# Side-chain replacements in a minibinder against an Escherichia coli transcriptional regulator

Target, a transcriptional regulator from Escherichia coli (possibly one domain of it): MKEGNSDYREKTLGVDIKSKILIPGCVSESVFDLLIELSSIHSKKIINALHDYLVLGVDRKTACGRYGASISYFSIALGRVFHTNQIVSQLIYHYQS

Starting binder: MSEEEEEELFRRLKRLLKKLNKVFERLEELYEKGEPGEEAEKLEKELRKLRKETMEVVEKFSS

All structures and binding changes described here are computed predictions, not laboratory measurements.

## Design 1: Glu6Gln and Phe10Leu

The Glu6Gln, Phe10Leu variant is predicted to perform far worse against the target than the starting binder. In the binder's first helix, Glu6 hydrogen-bonds to target His94, while Phe10 only grazes target Tyr95. The replacements remove a charge and an aromatic ring, and the variant has no reliable modelled position on the target. Their effects cannot be separated, and neither is kept.

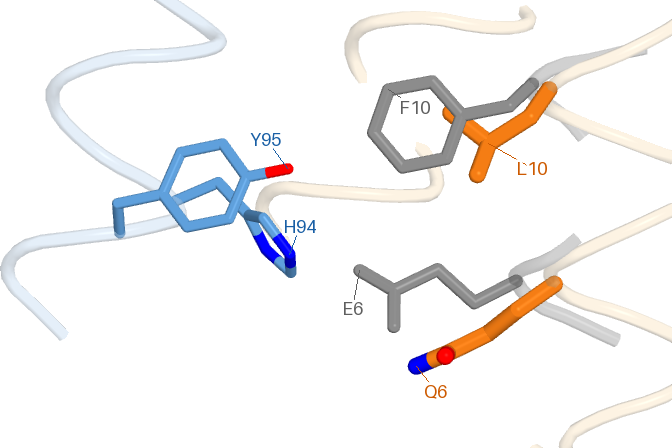
Glu6Gln and Phe10Leu, overlaid on the earlier pose near target His94 and Tyr95, with old side chains gray, new ones orange and target residues blue. Here and below, any dashes link polar atoms that lie close in one sampled model; some don't hold up in repeat predictions, and the text doesn't count them.

## Design 2: Glu6Asp

With Glu6Asp, predicted binding falls sharply, and the replacement is dropped. Aspartate retains the charge but is one methylene shorter, so it may fail to reach target His94. With no dependable pose for the variant, this remains an inference.

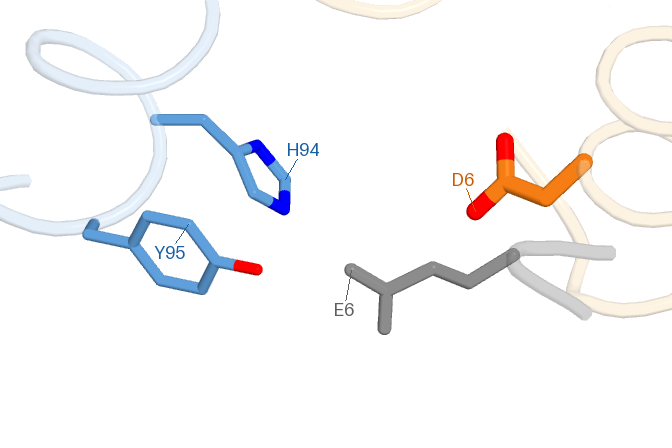
Glu6Asp beside target His94 and Tyr95.

## Design 3: Leu27Lys and Arg51Tyr

Together, Leu27Lys and Arg51Tyr are predicted to be highly detrimental to binding relative to the starting binder. Leu27, in the first helix, has only marginal contact with target Ile76. Arg51, in the second, rests against target His83 and hydrogen-bonds to it through its own backbone. A new charge at 27 or a rigid ring at 51 could be disruptive, but no trustworthy complex emerges to say which. Both are discarded.

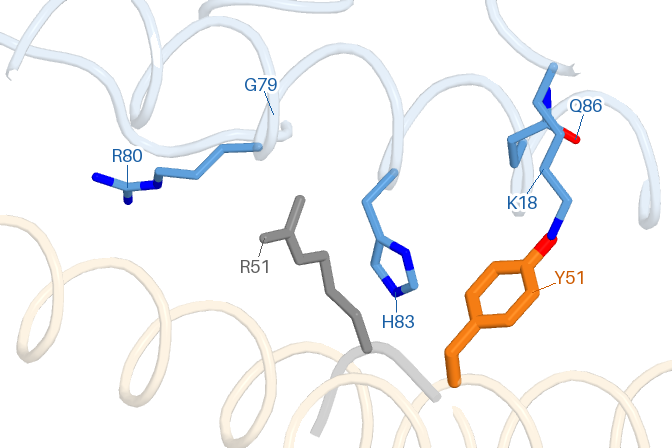
Arg51Tyr with target Lys18, Gly79, Arg80, His83 and Gln86.

## Design 4: Thr54Ser and Ser62Asn

The Thr54Ser, Ser62Asn variant is predicted to perform better than the starting binder, and it becomes the best design so far. Both positions lie in the second helix. Thr54 packs against target His83 and Ile87, whereas the smaller serine hydrogen-bonds to His83. Ser62 scarcely reaches the target, but the longer asparagine lies against target Lys18, Tyr93 and His94. It hydrogen-bonds to the Gln90 side chain and the backbone of Gln90 and His94, and its own backbone bonds to Lys18.

Elsewhere, binder Met55 gains contact with target Ile87, while binder Phe24, Glu25 and Arg51 give up some interactions. The new polar contacts plausibly outweigh these losses, though neither replacement can be credited alone.

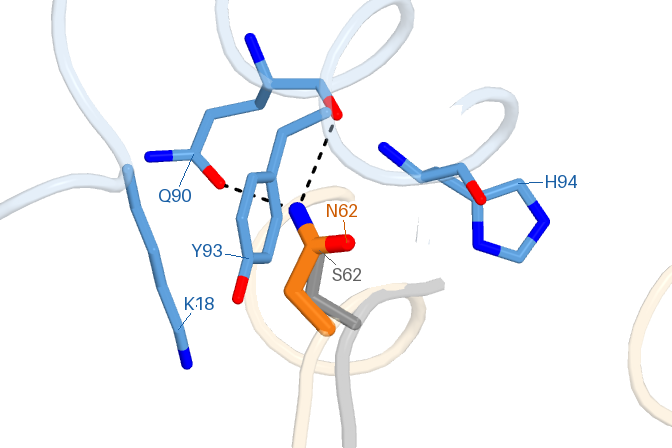
Ser62Asn among target Lys18, Gln90, Tyr93 and His94.

## Design 5: Glu25Asp and Phe61Tyr

With Glu25Asp and Phe61Tyr, predicted binding drops far below that of the best design so far. Binder Glu25 now only brushes target Ser40 and His42. Phe61, near the end of the second helix, packs against target His94 and forms a backbone hydrogen bond to it. The shorter acid or the added hydroxyl may be responsible, but the complex is too uncertain to tell. Neither is retained.

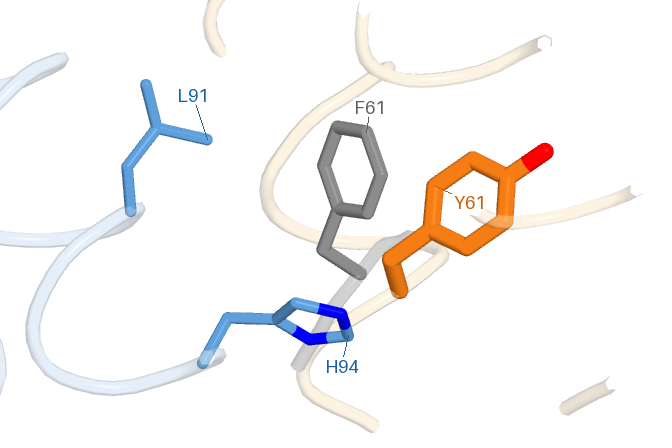
Phe61Tyr beside target Leu91 and His94.

## Design 6: Glu32Tyr

Glu32Tyr is expected to be strongly detrimental to binding and is rejected. Glu32, late in the first helix, hydrogen-bonds to Ser43 in a target loop. A bulky, neutral ring is probably a poor substitute for the flexible carboxylate, and the variant finds no convincing pose.

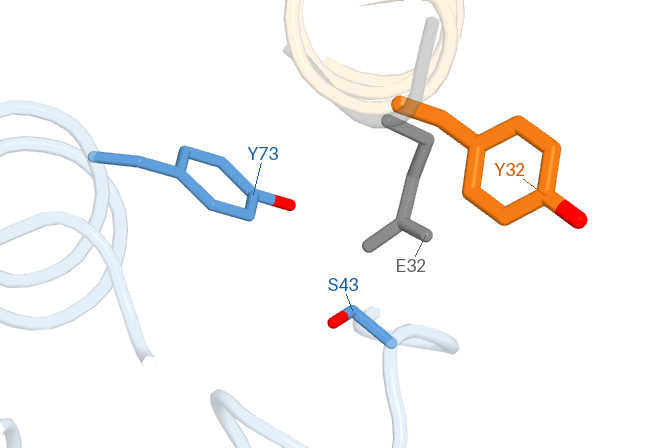
Glu32Tyr overlaid on the earlier pose near target Ser43 and Tyr73.

## Design 7: Leu47Phe

The Leu47Phe variant is predicted to perform far worse than the best design so far and is set aside. Leu47, in the second helix, is only just in contact with target Ile76, which does little to explain the loss of a reliable pose. The larger ring may crowd the interface or the binder's own helices.

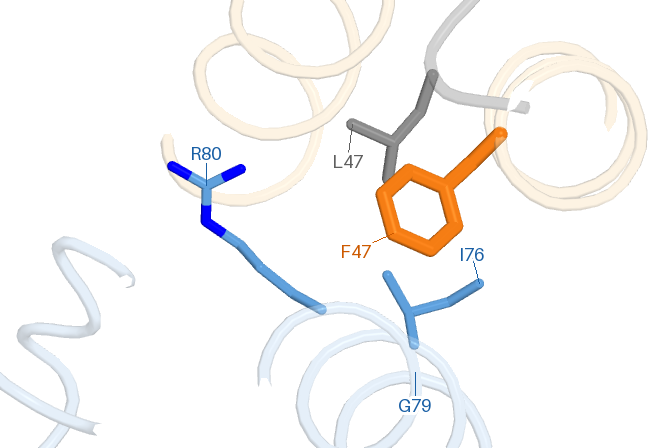
Leu47Phe near target Ile76, Gly79 and Arg80.

## Design 8: Val58Ala

With Val58Ala, predicted binding rises, and the replacement is carried forward. In the second helix, Val58 packs against target Ile87 and Gln90. Alanine retains only the Gln90 contact, while binder Leu13 now meets Ile87. Removing the branched side chain may let the binder settle more comfortably on this target helix, and alanine also favors helical structure.

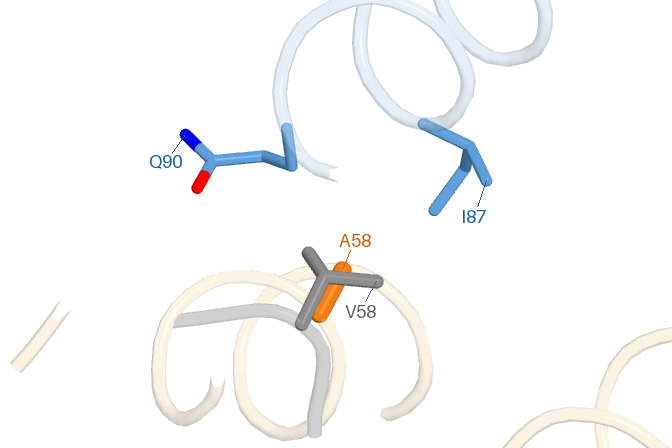
Val58Ala facing target Ile87 and Gln90.

## Design 9: Phe61His

Relative to the best design so far, Phe61His is predicted to be very damaging to binding and is not kept. Binder Phe61 now lies against both Leu91 and His94 of the target. Histidine is smaller and more polar, probably a poor partner for leucine, and the variant cannot be placed with confidence. The earlier tyrosine variant is consistent with a preference for a nonpolar ring, although it carries a second replacement.

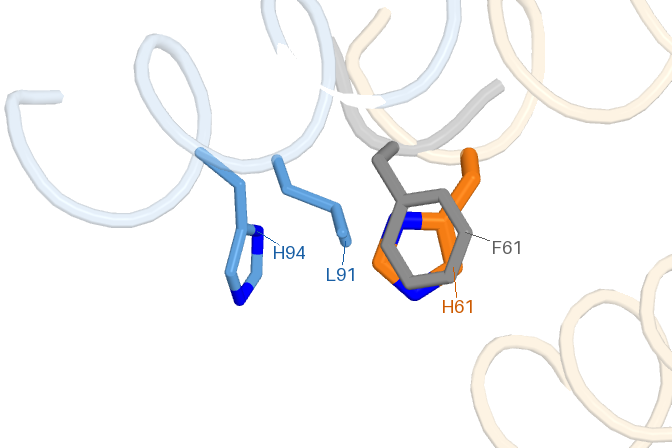
Phe61His beside target Leu91 and His94.

## Design 10: Glu44Thr

The Glu44Thr variant is predicted to perform on par with the best design so far and is not adopted. Glu44, in the second helix, leans on target Ile76, which the shorter threonine hardly reaches. Meanwhile, binder Arg51 gains contact with target Gly79. Neither length nor charge seems critical at position 44.

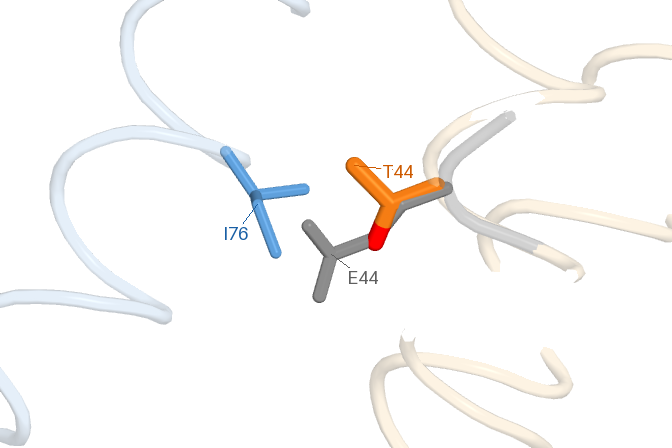
Glu44Thr near target Ile76.

## Design 11: Asn21Arg

With Asn21Arg, predicted binding goes up, giving a new best design so far. Asn21, in the first helix, hydrogen-bonds to target Arg80, whereas arginine only skims Arg80 and Ser40, so the local contacts do not explain the gain.

Elsewhere, binder Leu17 takes over from Leu13 against target Ile87, and binder Glu28 gains a hydrogen bond to target Tyr73. Binder Arg51 meets target Gly79, while binder Phe10 leaves target Leu91. The benefit may come from this wider adjustment.

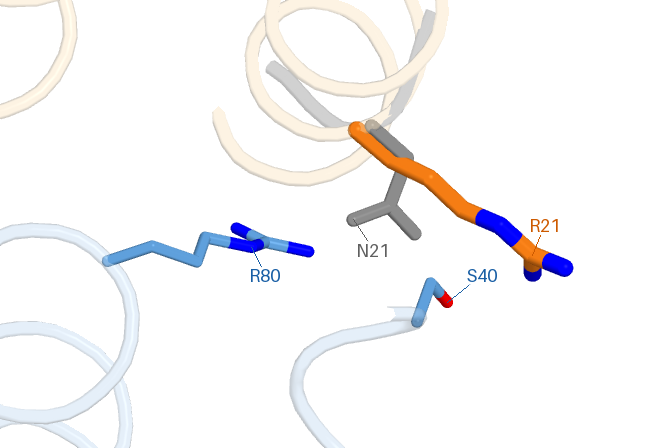
Asn21Arg near target Ser40 and Arg80.

## Design 12: Glu28Asp

Glu28Asp is expected to be severely detrimental to binding relative to the best design so far and is discarded. From the first helix, Glu28 hydrogen-bonds to the backbone of target loop residues His42 and Ser43 and to the side chains of His42 and Tyr73, packing against both rings. Aspartate keeps only the Tyr73 interactions. The same charge on a shorter side chain apparently cannot reach the loop.

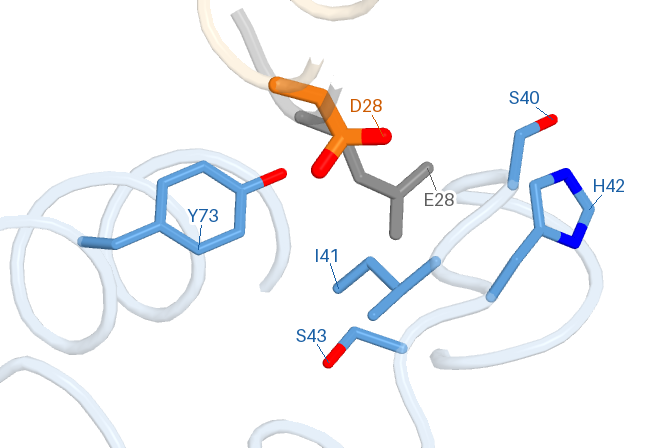
Glu28Asp with target Ser40, Ile41, His42, Ser43 and Tyr73.

## Design 13: Arg21Met

The Arg21Met variant is predicted to perform far worse than the best design so far, so arginine stays. Both side chains make only glancing contact with target Ser40 and Arg80, leaving the difference unexplained. Since asparagine also supports a modelled complex, the position may prefer a polar residue.

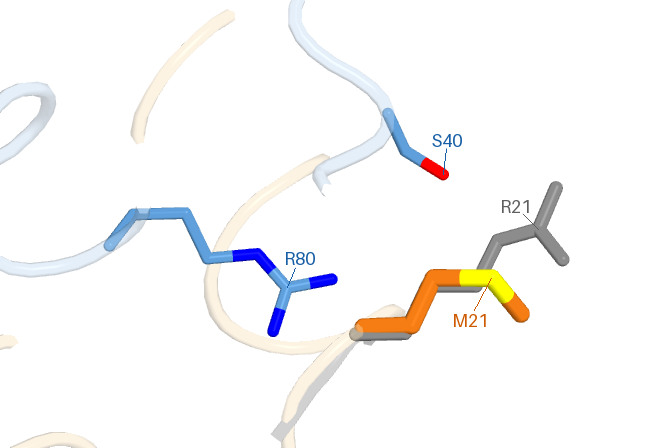
Arg21Met near target Ser40 and Arg80.

## Design 14: Arg51Gln and Met55Ile

With Arg51Gln and Met55Ile, predicted binding improves, and both replacements in the second helix are carried forward. Arg51 contacts target Gly79 and His83 and hydrogen-bonds to the Gly79 backbone, while glutamine keeps only the His83 contact. Ile55, like methionine, packs against target His83, Gln86 and Ile87. Binder Leu20 now also rests on target Arg80 and His83.

Removing a positive charge near target Arg80 may help, as may the more compact side chain at 55, but the pair does not reveal which matters.

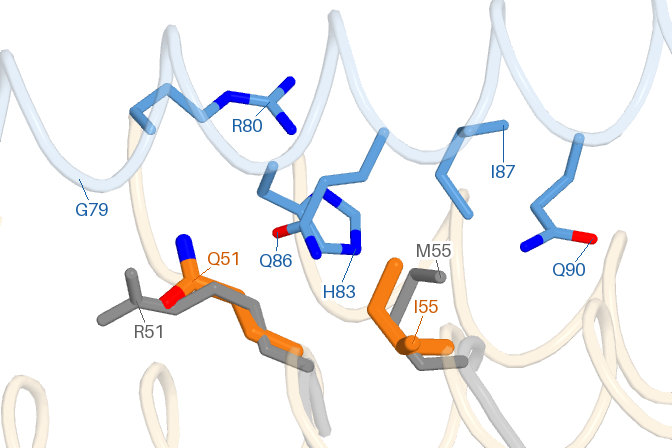
Arg51Gln and Met55Ile with target Gly79, Arg80, His83, Gln86, Ile87 and Gln90.

## Design 15: Leu13Asn and Arg21Met

Leu13Asn with Arg21Met is predicted to be highly unfavorable for binding, and both are dropped. In the first helix, Leu13 sits at the fringe of target Ile87, and Arg21 at the fringe of target Ser40 and Arg80. The variant has no dependable pose. Arg21Met alone already causes a large predicted loss, so the effect of Leu13Asn is unknown.

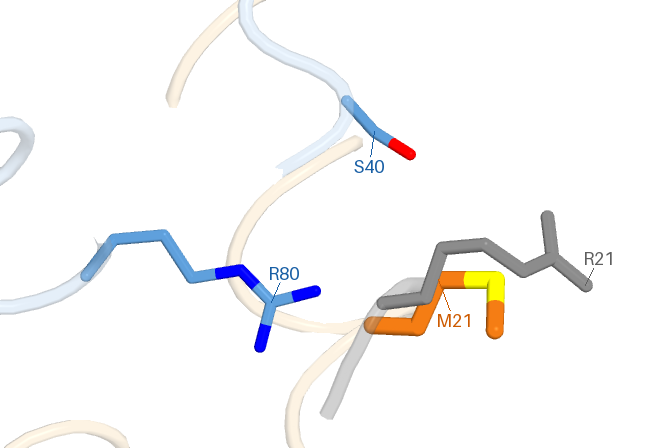
Arg21Met, one of the paired replacements, near target Ser40 and Arg80.

## Design 16: Leu20Ile and Glu44Thr

The Leu20Ile, Glu44Thr variant is predicted to perform about as well as the best design so far, which remains unchanged. Binder Leu20 packs against target Arg80 and His83, but isoleucine, branching closer to the backbone, retains only His83. Thr44 contacts target Ile76 as glutamate does, and binder Phe61 loses touch with target Leu91. Since Glu44Thr alone is neutral in an earlier design, both replacements appear tolerated.

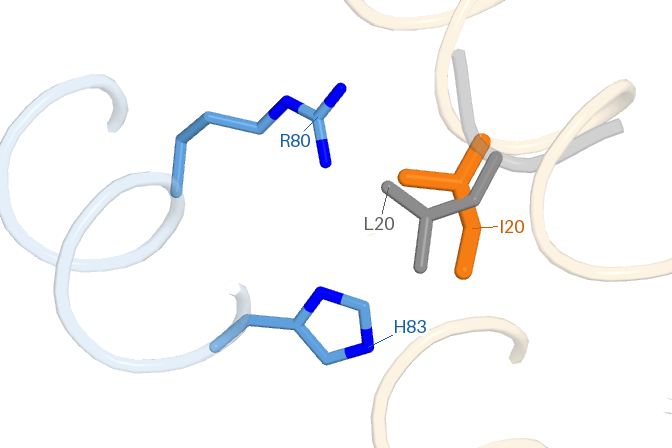
Leu20Ile beside target Arg80 and His83.

## Design 17: Glu28Asn

With Glu28Asn, predicted binding goes down, and glutamate is retained. Of the binder glutamate's interactions with target His42, Ser43 and Tyr73, asparagine preserves only a hydrogen bond to Tyr73. Binder Phe10, Phe24 and Phe61 also lose contact with target His94, Tyr73 and Leu91, respectively. Aspartate and asparagine differ in charge yet both miss the loop, suggesting that length matters here.

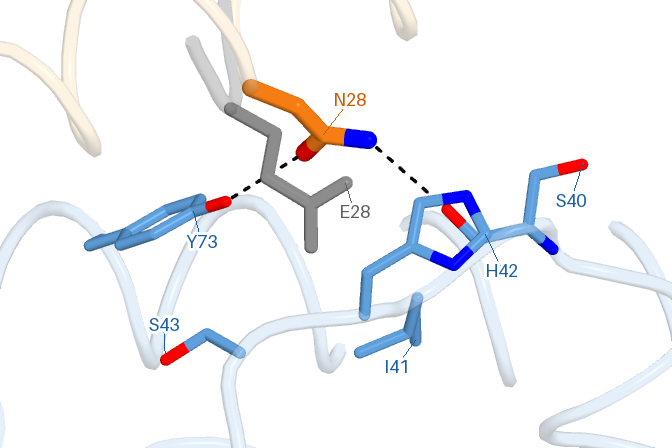
Glu28Asn with target Ser40, Ile41, His42, Ser43 and Tyr73.

## Design 18: Glu4Ala

Glu4Ala is expected to be neutral for binding relative to the best design so far and is not adopted. At this position near the start of the first helix, neither side chain makes a persistent contact with the target, which fits the outcome.

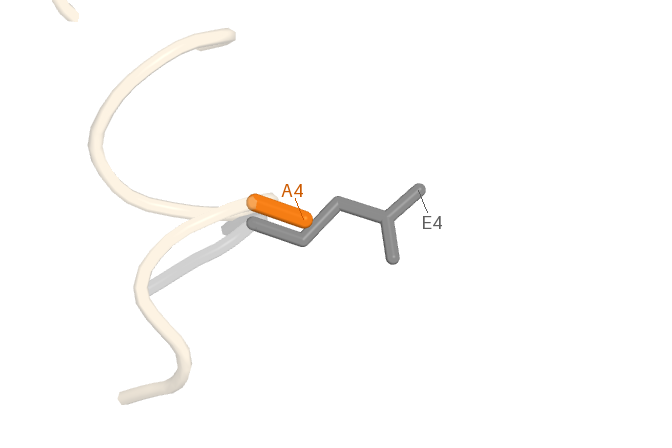
Glu4Ala, with no target residue close enough to be drawn.

## The final design and what the target favors

The best design overall is Design 14, which carries Asn21Arg, Arg51Gln, Thr54Ser, Met55Ile, Val58Ala and Ser62Asn. It is predicted to bind far better than the starting binder, with a confidently modelled interface.

Final binder: MSEEEEEELFRRLKRLLKKLRKVFERLEELYEKGEPGEEAEKLEKELRKLQKESIEVAEKFNS

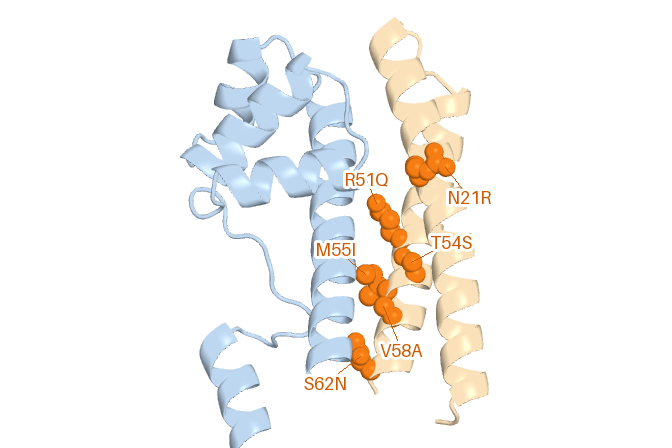
The final complex, with the target pale blue, the binder pale orange and the side chains that differ from the start as orange spheres.

At the target's His42 and Ser43 loop, the predictions favor long acidic side chains at binder positions 28 and 32. Beside them, binder Phe24 covers target Ile41, Tyr73, Ile76, Ala77 and Arg80, and binder Tyr31 lies on Tyr73 and Ile76, although neither aromatic residue is tested by replacement.

Along the target helix bearing His83, Ile87 and Gln90, the favored binder has aliphatic residues at 17, 20 and 55, glutamine at 51, and small residues at 54 and 58, with serine supplying a hydrogen bond. Around target His94, it has glutamate at 6, phenylalanine at 10 and 61, and a hydrogen-bonding asparagine at 62. Support for 51, 54, 55 and 62 comes only from paired replacements. Arginine is preferred at 21 despite little direct contact, while positions 4 and 44 appear permissive.

The predictions disfavor shortening Glu6 or Glu28, placing bulky rings at 32 or 47, putting methionine at 21, and exchanging the nonpolar ring at 61 for histidine.